# Tuning a minibinder against an AfsR/SARP family regulator

The target was an AfsR/SARP family transcriptional regulator from *Cryptosporangium*, possibly a single domain of it.

Target sequence: MLGPIEVVREGSPPRALPRRQRAMLARLILARGRVVEFDALARSVWGDEGGPADVRPALYTLASRLRGALGAGLVTELDGYALRVPGSAVDAWEFEAGLRAARAATGPAALSAYDRLLSWWRGRAFDEFADGFAAAESARLEALRSAATNERRSLLNP

Starting binder sequence: MEREELAAAVDRLIAAVEARYPSASEENKESMAYALRELKAQKKKGFDPFKLYDAIRIALATMGLRWSEMFPDQRDLFRRIFGDRIGR

Predicted starting complex, target first:
């Protein structure tokens, strides 16, 4: 989520997803393991551009395809879907955890931690969804990126 | 027995979707085609409960049917396979 949205499986290169699969994935990550109800998920995937009259067949099909791309973690519930994966599976979540650790460190260890964290960024947080349903979370992550950059600079210029 | 009953249920579902396909909206035709492919693959390769549940759910949604409407006498079968996810 720290740039263009993609899936990386162990031992494989990053995998591009179709736009609607990227939208569903981003929305589920935003929910942090909570169930996203079908109507809310459909609003994120199709937005205001006139989705299907009945979103259920298309949404169920999209989720089935996304599950195939992910391999694991996509949970089907009666009224929606959830993404339940370890915190290390999502770059944005790992960045936040790593930032807390970097702030607790001192000296060269802190500098190395900031360098590693900042190197994970490949573009704007949540990318194409930063101007839509992920706007608040994108802005929050970008503020953390800026804070991390300034904190790293302070270590270099005591 | 359970596998044979499940295969028969899947066959009826495939037939029902195929019968409705020519008159379906273009949006539903894509989902119908996907569900048909997945159901037929499950018959050939063996039934994975997670993949089968997804495929059946898609197929029912394209037809606007509940589980009880499509499978009125097989409630216990599907509860054993899919647990409490089956609504009525």
């Amino acid at each position: 989520m720290l740039g263009p949205i993609e899936v990386v499986r162990e031992g494989s290169p990053p995998r591009a997803l179709p736009r609607r699969q990227r939208a569903m994935l981003a929305r589920l990550i935003l929910a942090r393991g909570r169930v996203v109800e079908f109507d809310a998920l459909a609003r994120s995937v199709w937005g205001d551009e006139g989705g299907p009259a009945d979103v259920r067949p298309a949404l169920y099909t999209l989720a089935s395809r996304l599950r195939g791309a992910l391999g694991a973690g996509l949970v089907t519930e009666l009224d929606g879907y959830a993404l339940r994966v370890p915190g290390s599976a999502v770059d944005a979540w790992e960045f936040e955890a790593g930032l807390r650790a970097a702030r607790a460190a001192t000296g060269p260890a802190a500098l190395s931690a900031y360098d590693r964290l900042l190197s994970w960024w490949r573009g704007r947080a949540f990318d194409e969804f930063a101007d839509g349903f992920a706007a608040a979370e994108s802005a929050r992550l970008e503020a953390l990126r800026s804070a991390a950059t300034n904190e790293r600079r302070s270590l270099l210029n005591p | 027995m359970e596998r044979e009953e499940l295969a028969a249920a899947v066959d009826r579902l495939i037939a029902a979707v195929e019968a409705r396909y020519p008159s379906a909206s273009e949006e539903n035709k894509e989902s119908m085609a996907y569900a048909l492919r997945e159901l037929k693959a499950q018959k050939k390769k063996g039934f994975d409960p997670f993949k089968l549940y997804d495929a059946i759910r898609i197929a029912l949604a394209t037809m606007g049917l509940r589980w009880s409407e499509m499978f009125p006498d097989q409630r216990d079968l599907f509860r054993r396979i899919f647990g409490d996810r089956i609504g009525r």

All structures and effects on binding described here came from computation, and none was measured.

## 1. Tyr53Gln + Asp54His

The binder variant Tyr53Gln + Asp54His ranked lower than the starting design, which remained the parent sequence, the best design so far. On binder helix 3, Asp54 had rested against target Ser64 and formed a salt bridge with target Arg67, while Tyr53 only grazed target Thr76. The variant could not be placed reliably, but losing the negative charge opposite an arginine was a plausible cost.

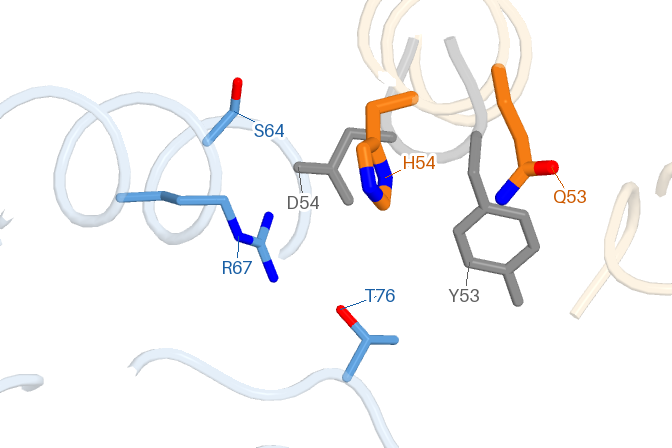
Asp54His and Tyr53Gln near target Ser64, Arg67 and Thr76, with old side chains in gray, new ones in orange and target residues in blue. Only one of the repeated predictions is pictured each time, with dashes for its possible hydrogen bonds; the text follows the consensus of the predictions, so the two can differ.

## 2. Glu30Leu + Ile58Tyr

Glu30Leu + Ile58Tyr was predicted to be severely damaging. In the parent, Glu30 paired with target Arg65, and Ile58 lay against target Tyr60 and Thr61. Leucine cannot form that salt bridge, and tyrosine may have been too bulky, though no dependable model emerged to check either idea.

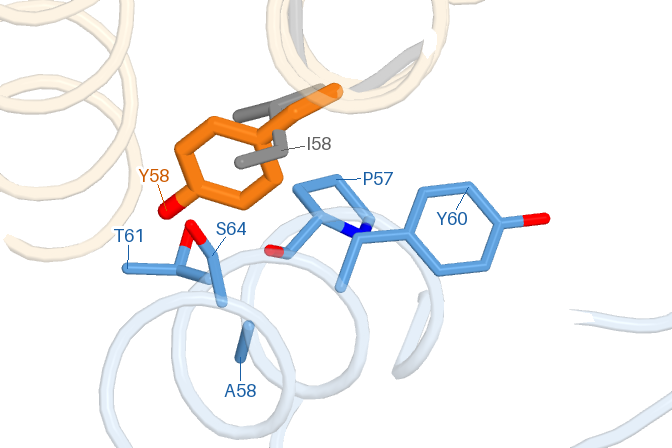
Ile58Tyr overlaid on the parent's pose, near target Tyr60 and Thr61.

## 3. Glu27Met + Ser31Thr

Glu27Met + Ser31Thr underperformed badly in silico. On binder helix 2, Glu27 had touched target Pro52, and Ser31 had hydrogen-bonded to target Thr61 and the backbone of Pro57. Threonine keeps the hydroxyl, but its extra methyl could have disturbed those bonds. With the variant's placement uncertain, methionine remained an equally possible cause.

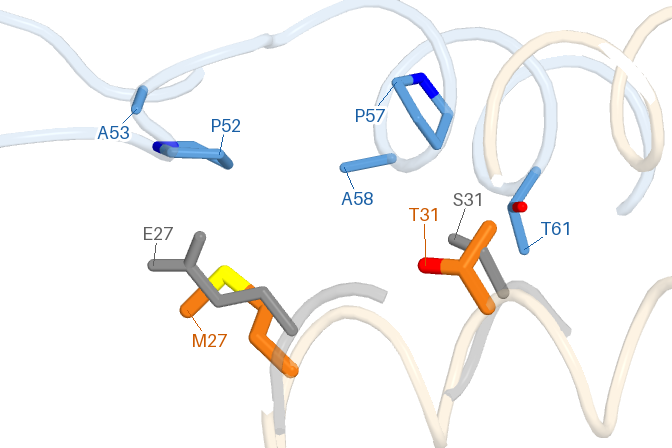
Ser31Thr and Glu27Met overlaid on the parent's pose, near target Pro52, Pro57 and Thr61.

## 4. Glu27Gln + Ile58Val

The Glu27Gln + Ile58Val variant was expected to be a much weaker binder, and it yielded no convincing complex. Both mutations were conservative: one removed a charge beside target Pro52, the other a carbon from the side chain meeting target Tyr60 and Thr61. Chemical similarity did not make the pair safe.

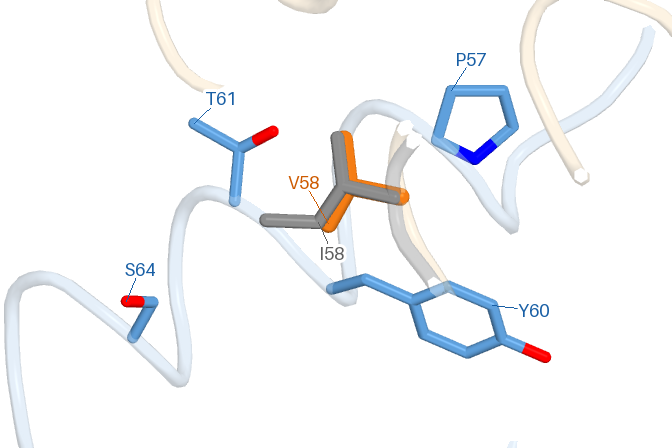
Ile58Val overlaid on the parent's pose, near target Tyr60 and Thr61.

## 5. Asn28Met + Ile58Gln

Asn28Met + Ile58Gln ranked far lower, with no trustworthy binding geometry. Binder Asn28 had only brushed target Pro57, so suspicion fell mainly on position 58. Burying a polar amide in place of a hydrocarbon is usually costly unless it finds hydrogen-bond partners.

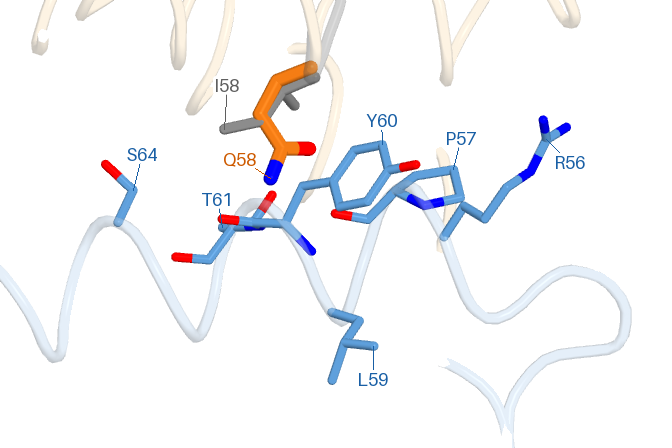
Ile58Gln overlaid on the parent's pose, near target Pro57, Tyr60 and Thr61.

## 6. Asp54Asn + Ile58Ser

Combining Asp54Asn + Ile58Ser was predicted to be highly damaging. Asparagine kept roughly the shape of aspartate without the charge that attracted target Arg67, and serine offered little nonpolar surface to target Tyr60. Either loss could explain why the binder found no clear position.

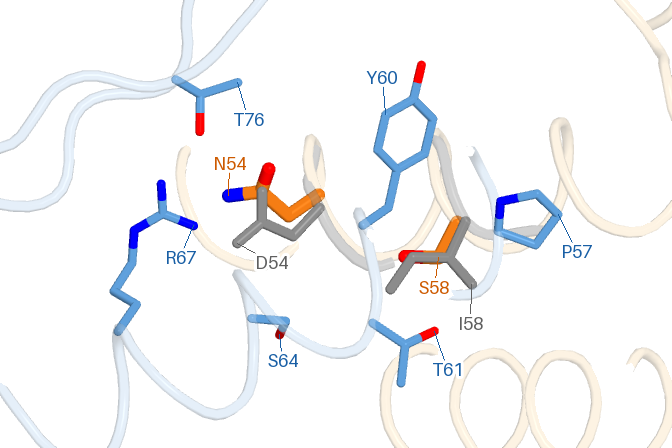
Ile58Ser and Asp54Asn overlaid on the parent's pose, near target Tyr60, Ser64 and Arg67.

## 7. Asp54Glu + Ala61Ser

Asp54Glu + Ala61Ser was predicted to be tolerated, ranking about level with the parent sequence, and was not adopted. Originally, binder Asp54 faced target Ser64 and Arg67, and Ala61 sat against target Pro57 and Tyr60.

The variant was modelled on a different patch. Its Glu54 formed a salt bridge with target Arg140 and touched Leu144, although it lay near the like-charged target Glu96. Its Ser61 met target Ala147 and made a backbone hydrogen bond with target Asn150. The similar rank therefore did not show that the original site accepted these mutations.

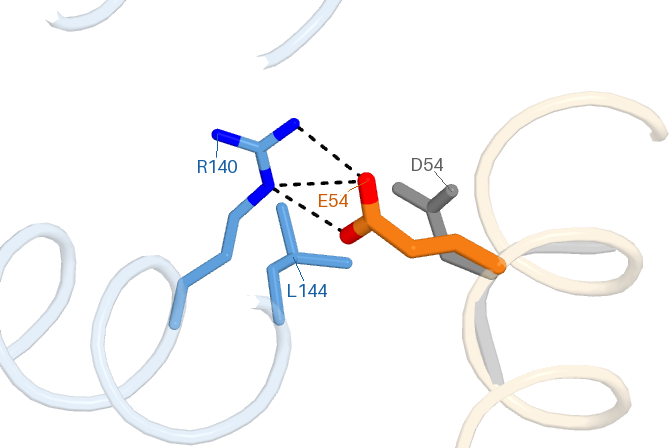
Asp54Glu near target Arg140 and Leu144, with the parent overlaid on the new pose.

## 8. Tyr34Asp + Arg57Leu

With Tyr34Asp + Arg57Leu, the binder underperformed in silico. Its Tyr34 had spread across target Thr61, Ser64 and Arg65, hydrogen-bonding to Ser64, while its Arg57 leaned on target Tyr60. The new contacts were uncertain, but a short aspartate probably could not cover the same surface as the aromatic ring.

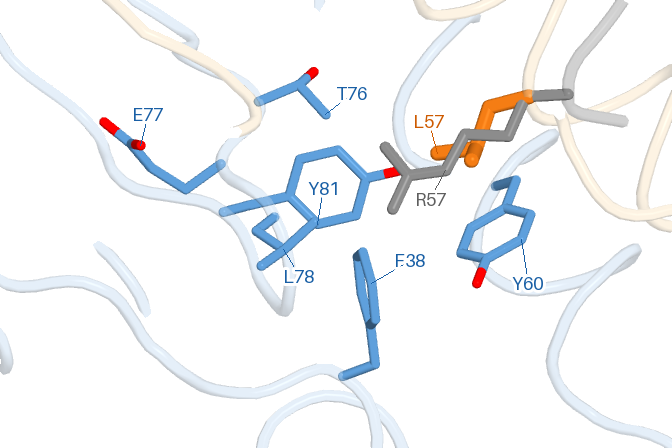
Arg57Leu near target Phe38, Tyr60 and Tyr81.

## 9. Ser31His + Arg57Gln

Ser31His + Arg57Gln ranked higher and became the parent sequence. Binder His31 gave up serine's hydrogen bond to the target Pro57 backbone, but kept the one to Thr61 and lay against Pro57, Ala58 and Thr61. Binder Gln57 preserved the contact with target Tyr60 and added a hydrogen bond to target Tyr81. The unchanged binder Glu27 also gained a hydrogen bond to the backbone of target Ala53.

Broader packing by the ring and a well-placed amide may both have helped, although their contributions could not be separated.

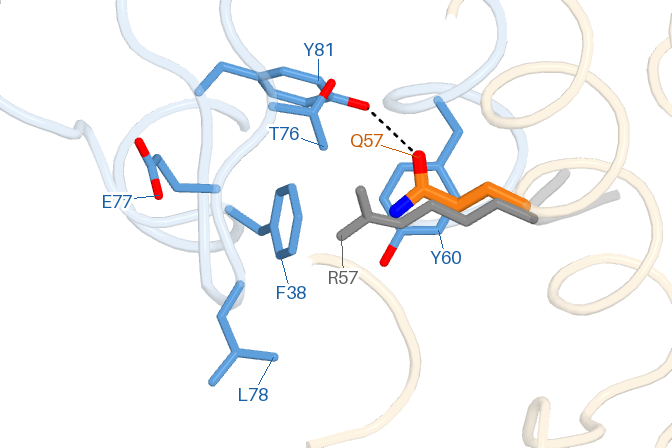
Arg57Gln near target Phe38, Tyr60 and Tyr81.

## 10. Asp54Asn + Arg85Asn

Adding Asp54Asn + Arg85Asn to the new parent was expected to give a far weaker binder. No reliable arrangement was found. Binder Arg85 had reached from a loop to target Thr76, and shortening it may have mattered. As in variant 6, however, the large drop accompanied removal of the charge paired with target Arg67.

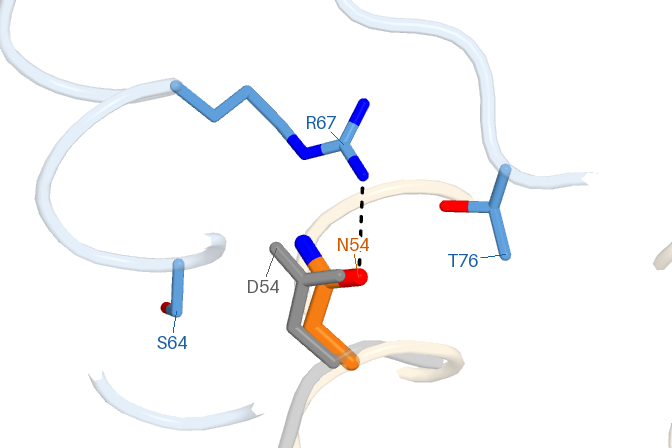
Asp54Asn near target Ser64, Arg67 and Thr76.

## 11. Ile58Val + Arg88Gln

Ile58Val + Arg88Gln ranked below the parent. Binder Val58 still touched target Tyr60 but no longer reached Thr61, and the hydrogen bond from binder Gln57 to target Tyr81 disappeared. Binder Arg88 had only skimmed target Leu78, and Gln88 made no lasting contact. The shorter valine seemed the likelier cause, perhaps loosening its neighbour's fit as well as its own.

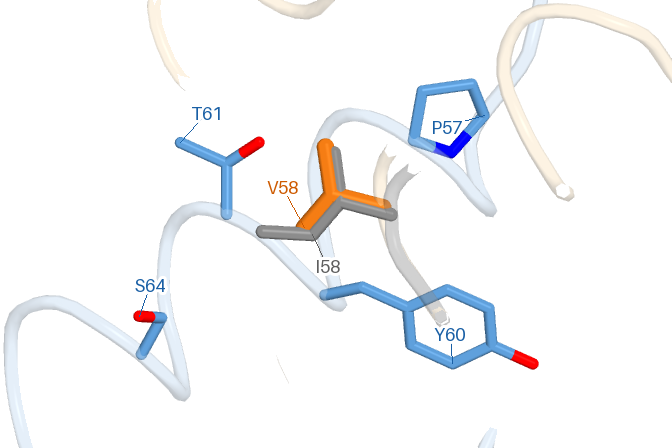
Ile58Val near target Pro57, Tyr60 and Thr61.

## 12. His31Gln + Thr62Asp

His31Gln + Thr62Asp was predicted to be very damaging and left the complex poorly defined. Both original binder residues had touched target Pro57, with His31 also bonding to target Thr61. Removing the ring and setting a carboxylate beside nonpolar proline may each have hurt.

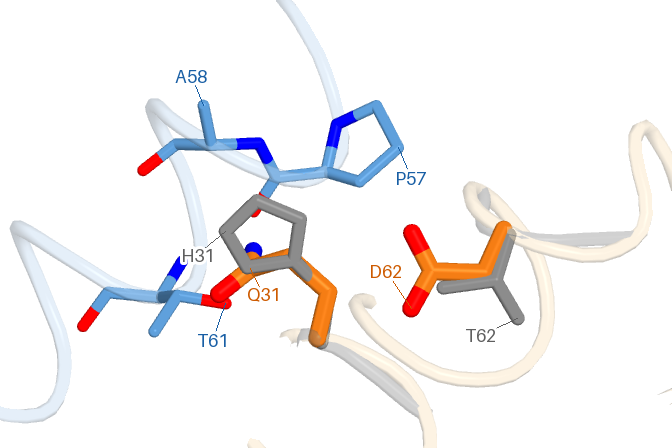
His31Gln and Thr62Asp overlaid on the parent's pose, near target Pro57, Ala58 and Thr61.

## 13. Asp84Gly + Ile86Val

Asp84Gly + Ile86Val outperformed the parent sequence in silico, and both mutations were carried forward. Neither of these binder loop positions made a persistent contact with the target before or after, so contacts did not explain the gain.

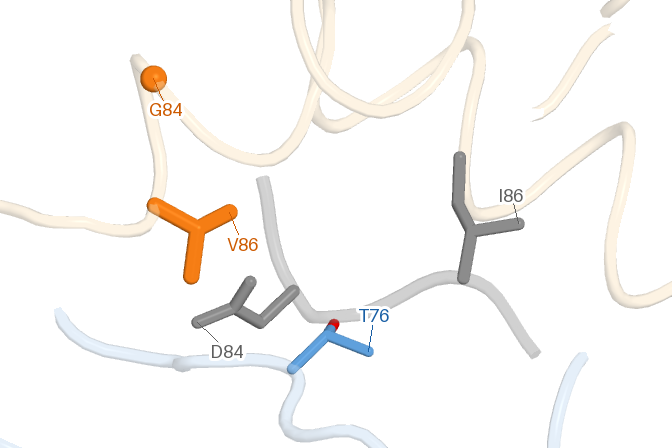
Ile86Val and Asp84Gly shown with target Thr76, with the parent overlaid on the new pose.

## 14. Phe50Leu + Ile58Arg

Phe50Leu + Ile58Arg ranked much lower and could not be positioned with confidence. Binder Phe50 had rested on target Arg67, and Ile58 on target Tyr60 and Thr61. A long, positive side chain at position 58 probably suited neither that packing role nor the arginine-rich target surface, though leucine could also have contributed.

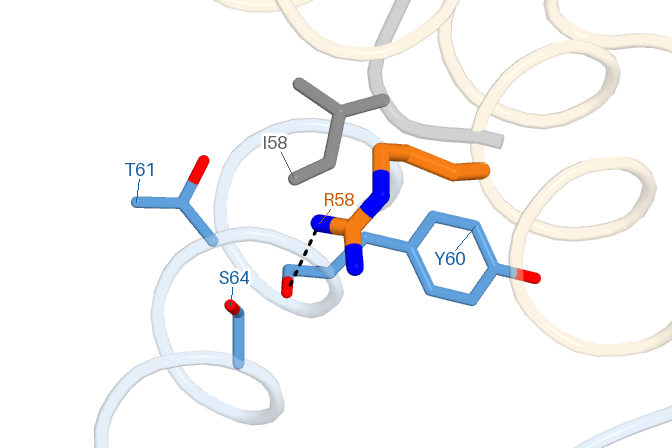
Ile58Arg near target Tyr60, Thr61 and Ser64.

## 15. Glu27Phe + Asp54Ser

Glu27Phe + Asp54Ser underperformed by a wide margin in silico, without a credible bound structure. A phenylalanine side chain could not reproduce the hydrogen bond to the target Ala53 backbone, nor serine the salt bridge to target Arg67. The binder may thus have lost polar anchors at both ends of the site.

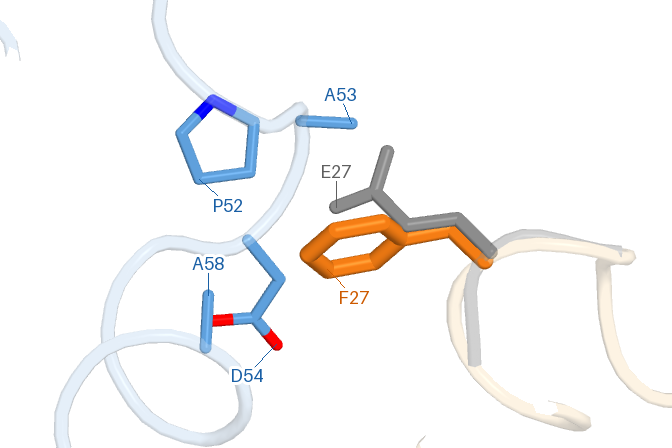
Glu27Phe overlaid on the parent's pose, near the target's Pro52, Ala53 and Ala58.

## 16. Ala9Val + Phe50Glu

Ala9Val + Phe50Glu was predicted to be advantageous, and both mutations entered the parent sequence. Binder Glu50 lay along target Arg67, as phenylalanine had, and added a salt bridge to it. That arginine now had binder Glu50 and Asp54 as acidic partners, a plausible source of the gain. Position 9 on binder helix 1 made no consistent target contact in either form, but an indirect effect could not be excluded.

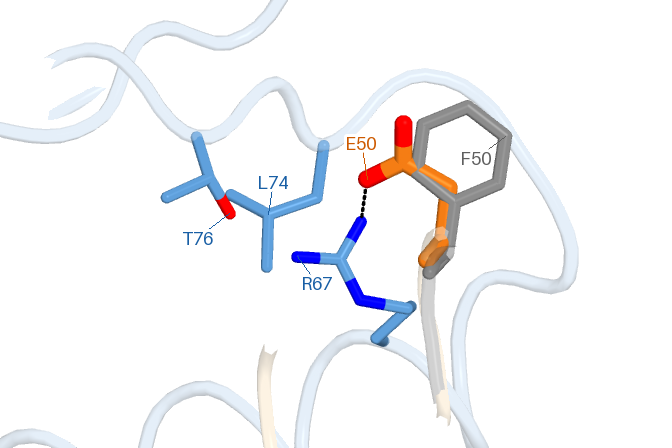
Phe50Glu near target Arg67, Leu74 and Thr76.

## 17. His31Val + Asp54Trp

The His31Val + Asp54Trp variant was expected to be a much weaker binder and was discarded. Its placement was unresolved. Valine lacked histidine's means of hydrogen-bonding to target Thr61, while tryptophan removed a charge opposite target Arg67 and may have crowded target Ser64.

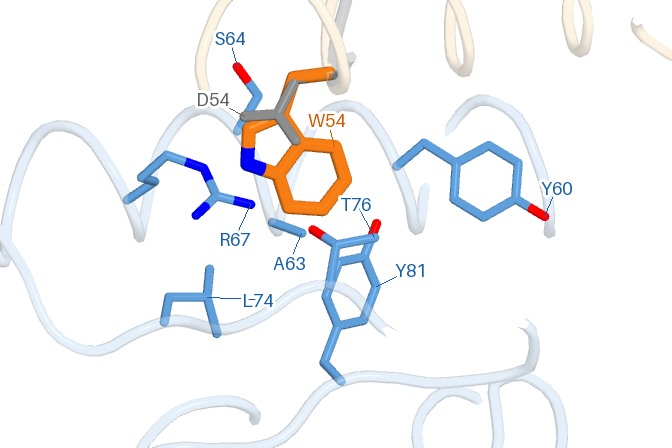
Asp54Trp overlaid on the parent's pose, near target Tyr60, Ser64 and Arg67.

## The resulting design

Variant 16 was the best overall. It ranked far higher than the start, had a confidently predicted interface, and carried Ala9Val + Ser31His + Phe50Glu + Arg57Gln + Asp84Gly + Ile86Val.

Final binder sequence: MEREELAAVVDRLIAAVEARYPSASEENKEHMAYALRELKAQKKKGFDPEKLYDAIQIALATMGLRWSEMFPDQRDLFRRIFGGRVGR

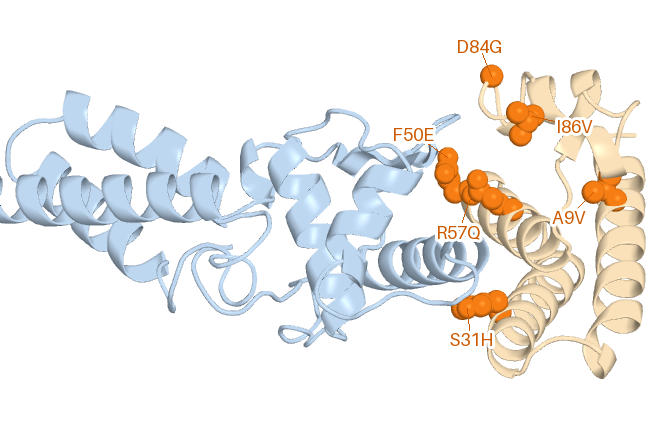
The final complex, with the target in pale blue, the binder in pale orange and side chains that differ from the start as orange spheres.

## What the target wants from a binder

Binder helices 2 and 3 carried the modelled interface. Because mutations always came in pairs, the preferences at individual positions were inferred.

At the centre, the predictions favored close packing on target Pro57, Tyr60 and Thr61, supplied by binder Ile58 and the small Ala61 and Thr62. Every variant that replaced Ile58 ranked lower, whether the substitute was smaller, larger, polar or charged.

Around that centre, they favored side chains that both packed and hydrogen-bonded: binder Glu27 with the target's Pro52–Ala53 loop, His31 with target Thr61, Tyr34 with target Ser64, and Gln57 with target Tyr81. They also favored acids opposite the target's arginines, with binder Glu30 facing Arg65, and Glu50 and Asp54 facing Arg67.

The predictions argued against neutralizing binder positions 27 or 54, placing charge at 58 or 62, and exchanging the rings at 31 and 34 for smaller side chains. Even the variant with glutamate at 54 moved to another patch, leaving the short aspartate as the best-supported choice there.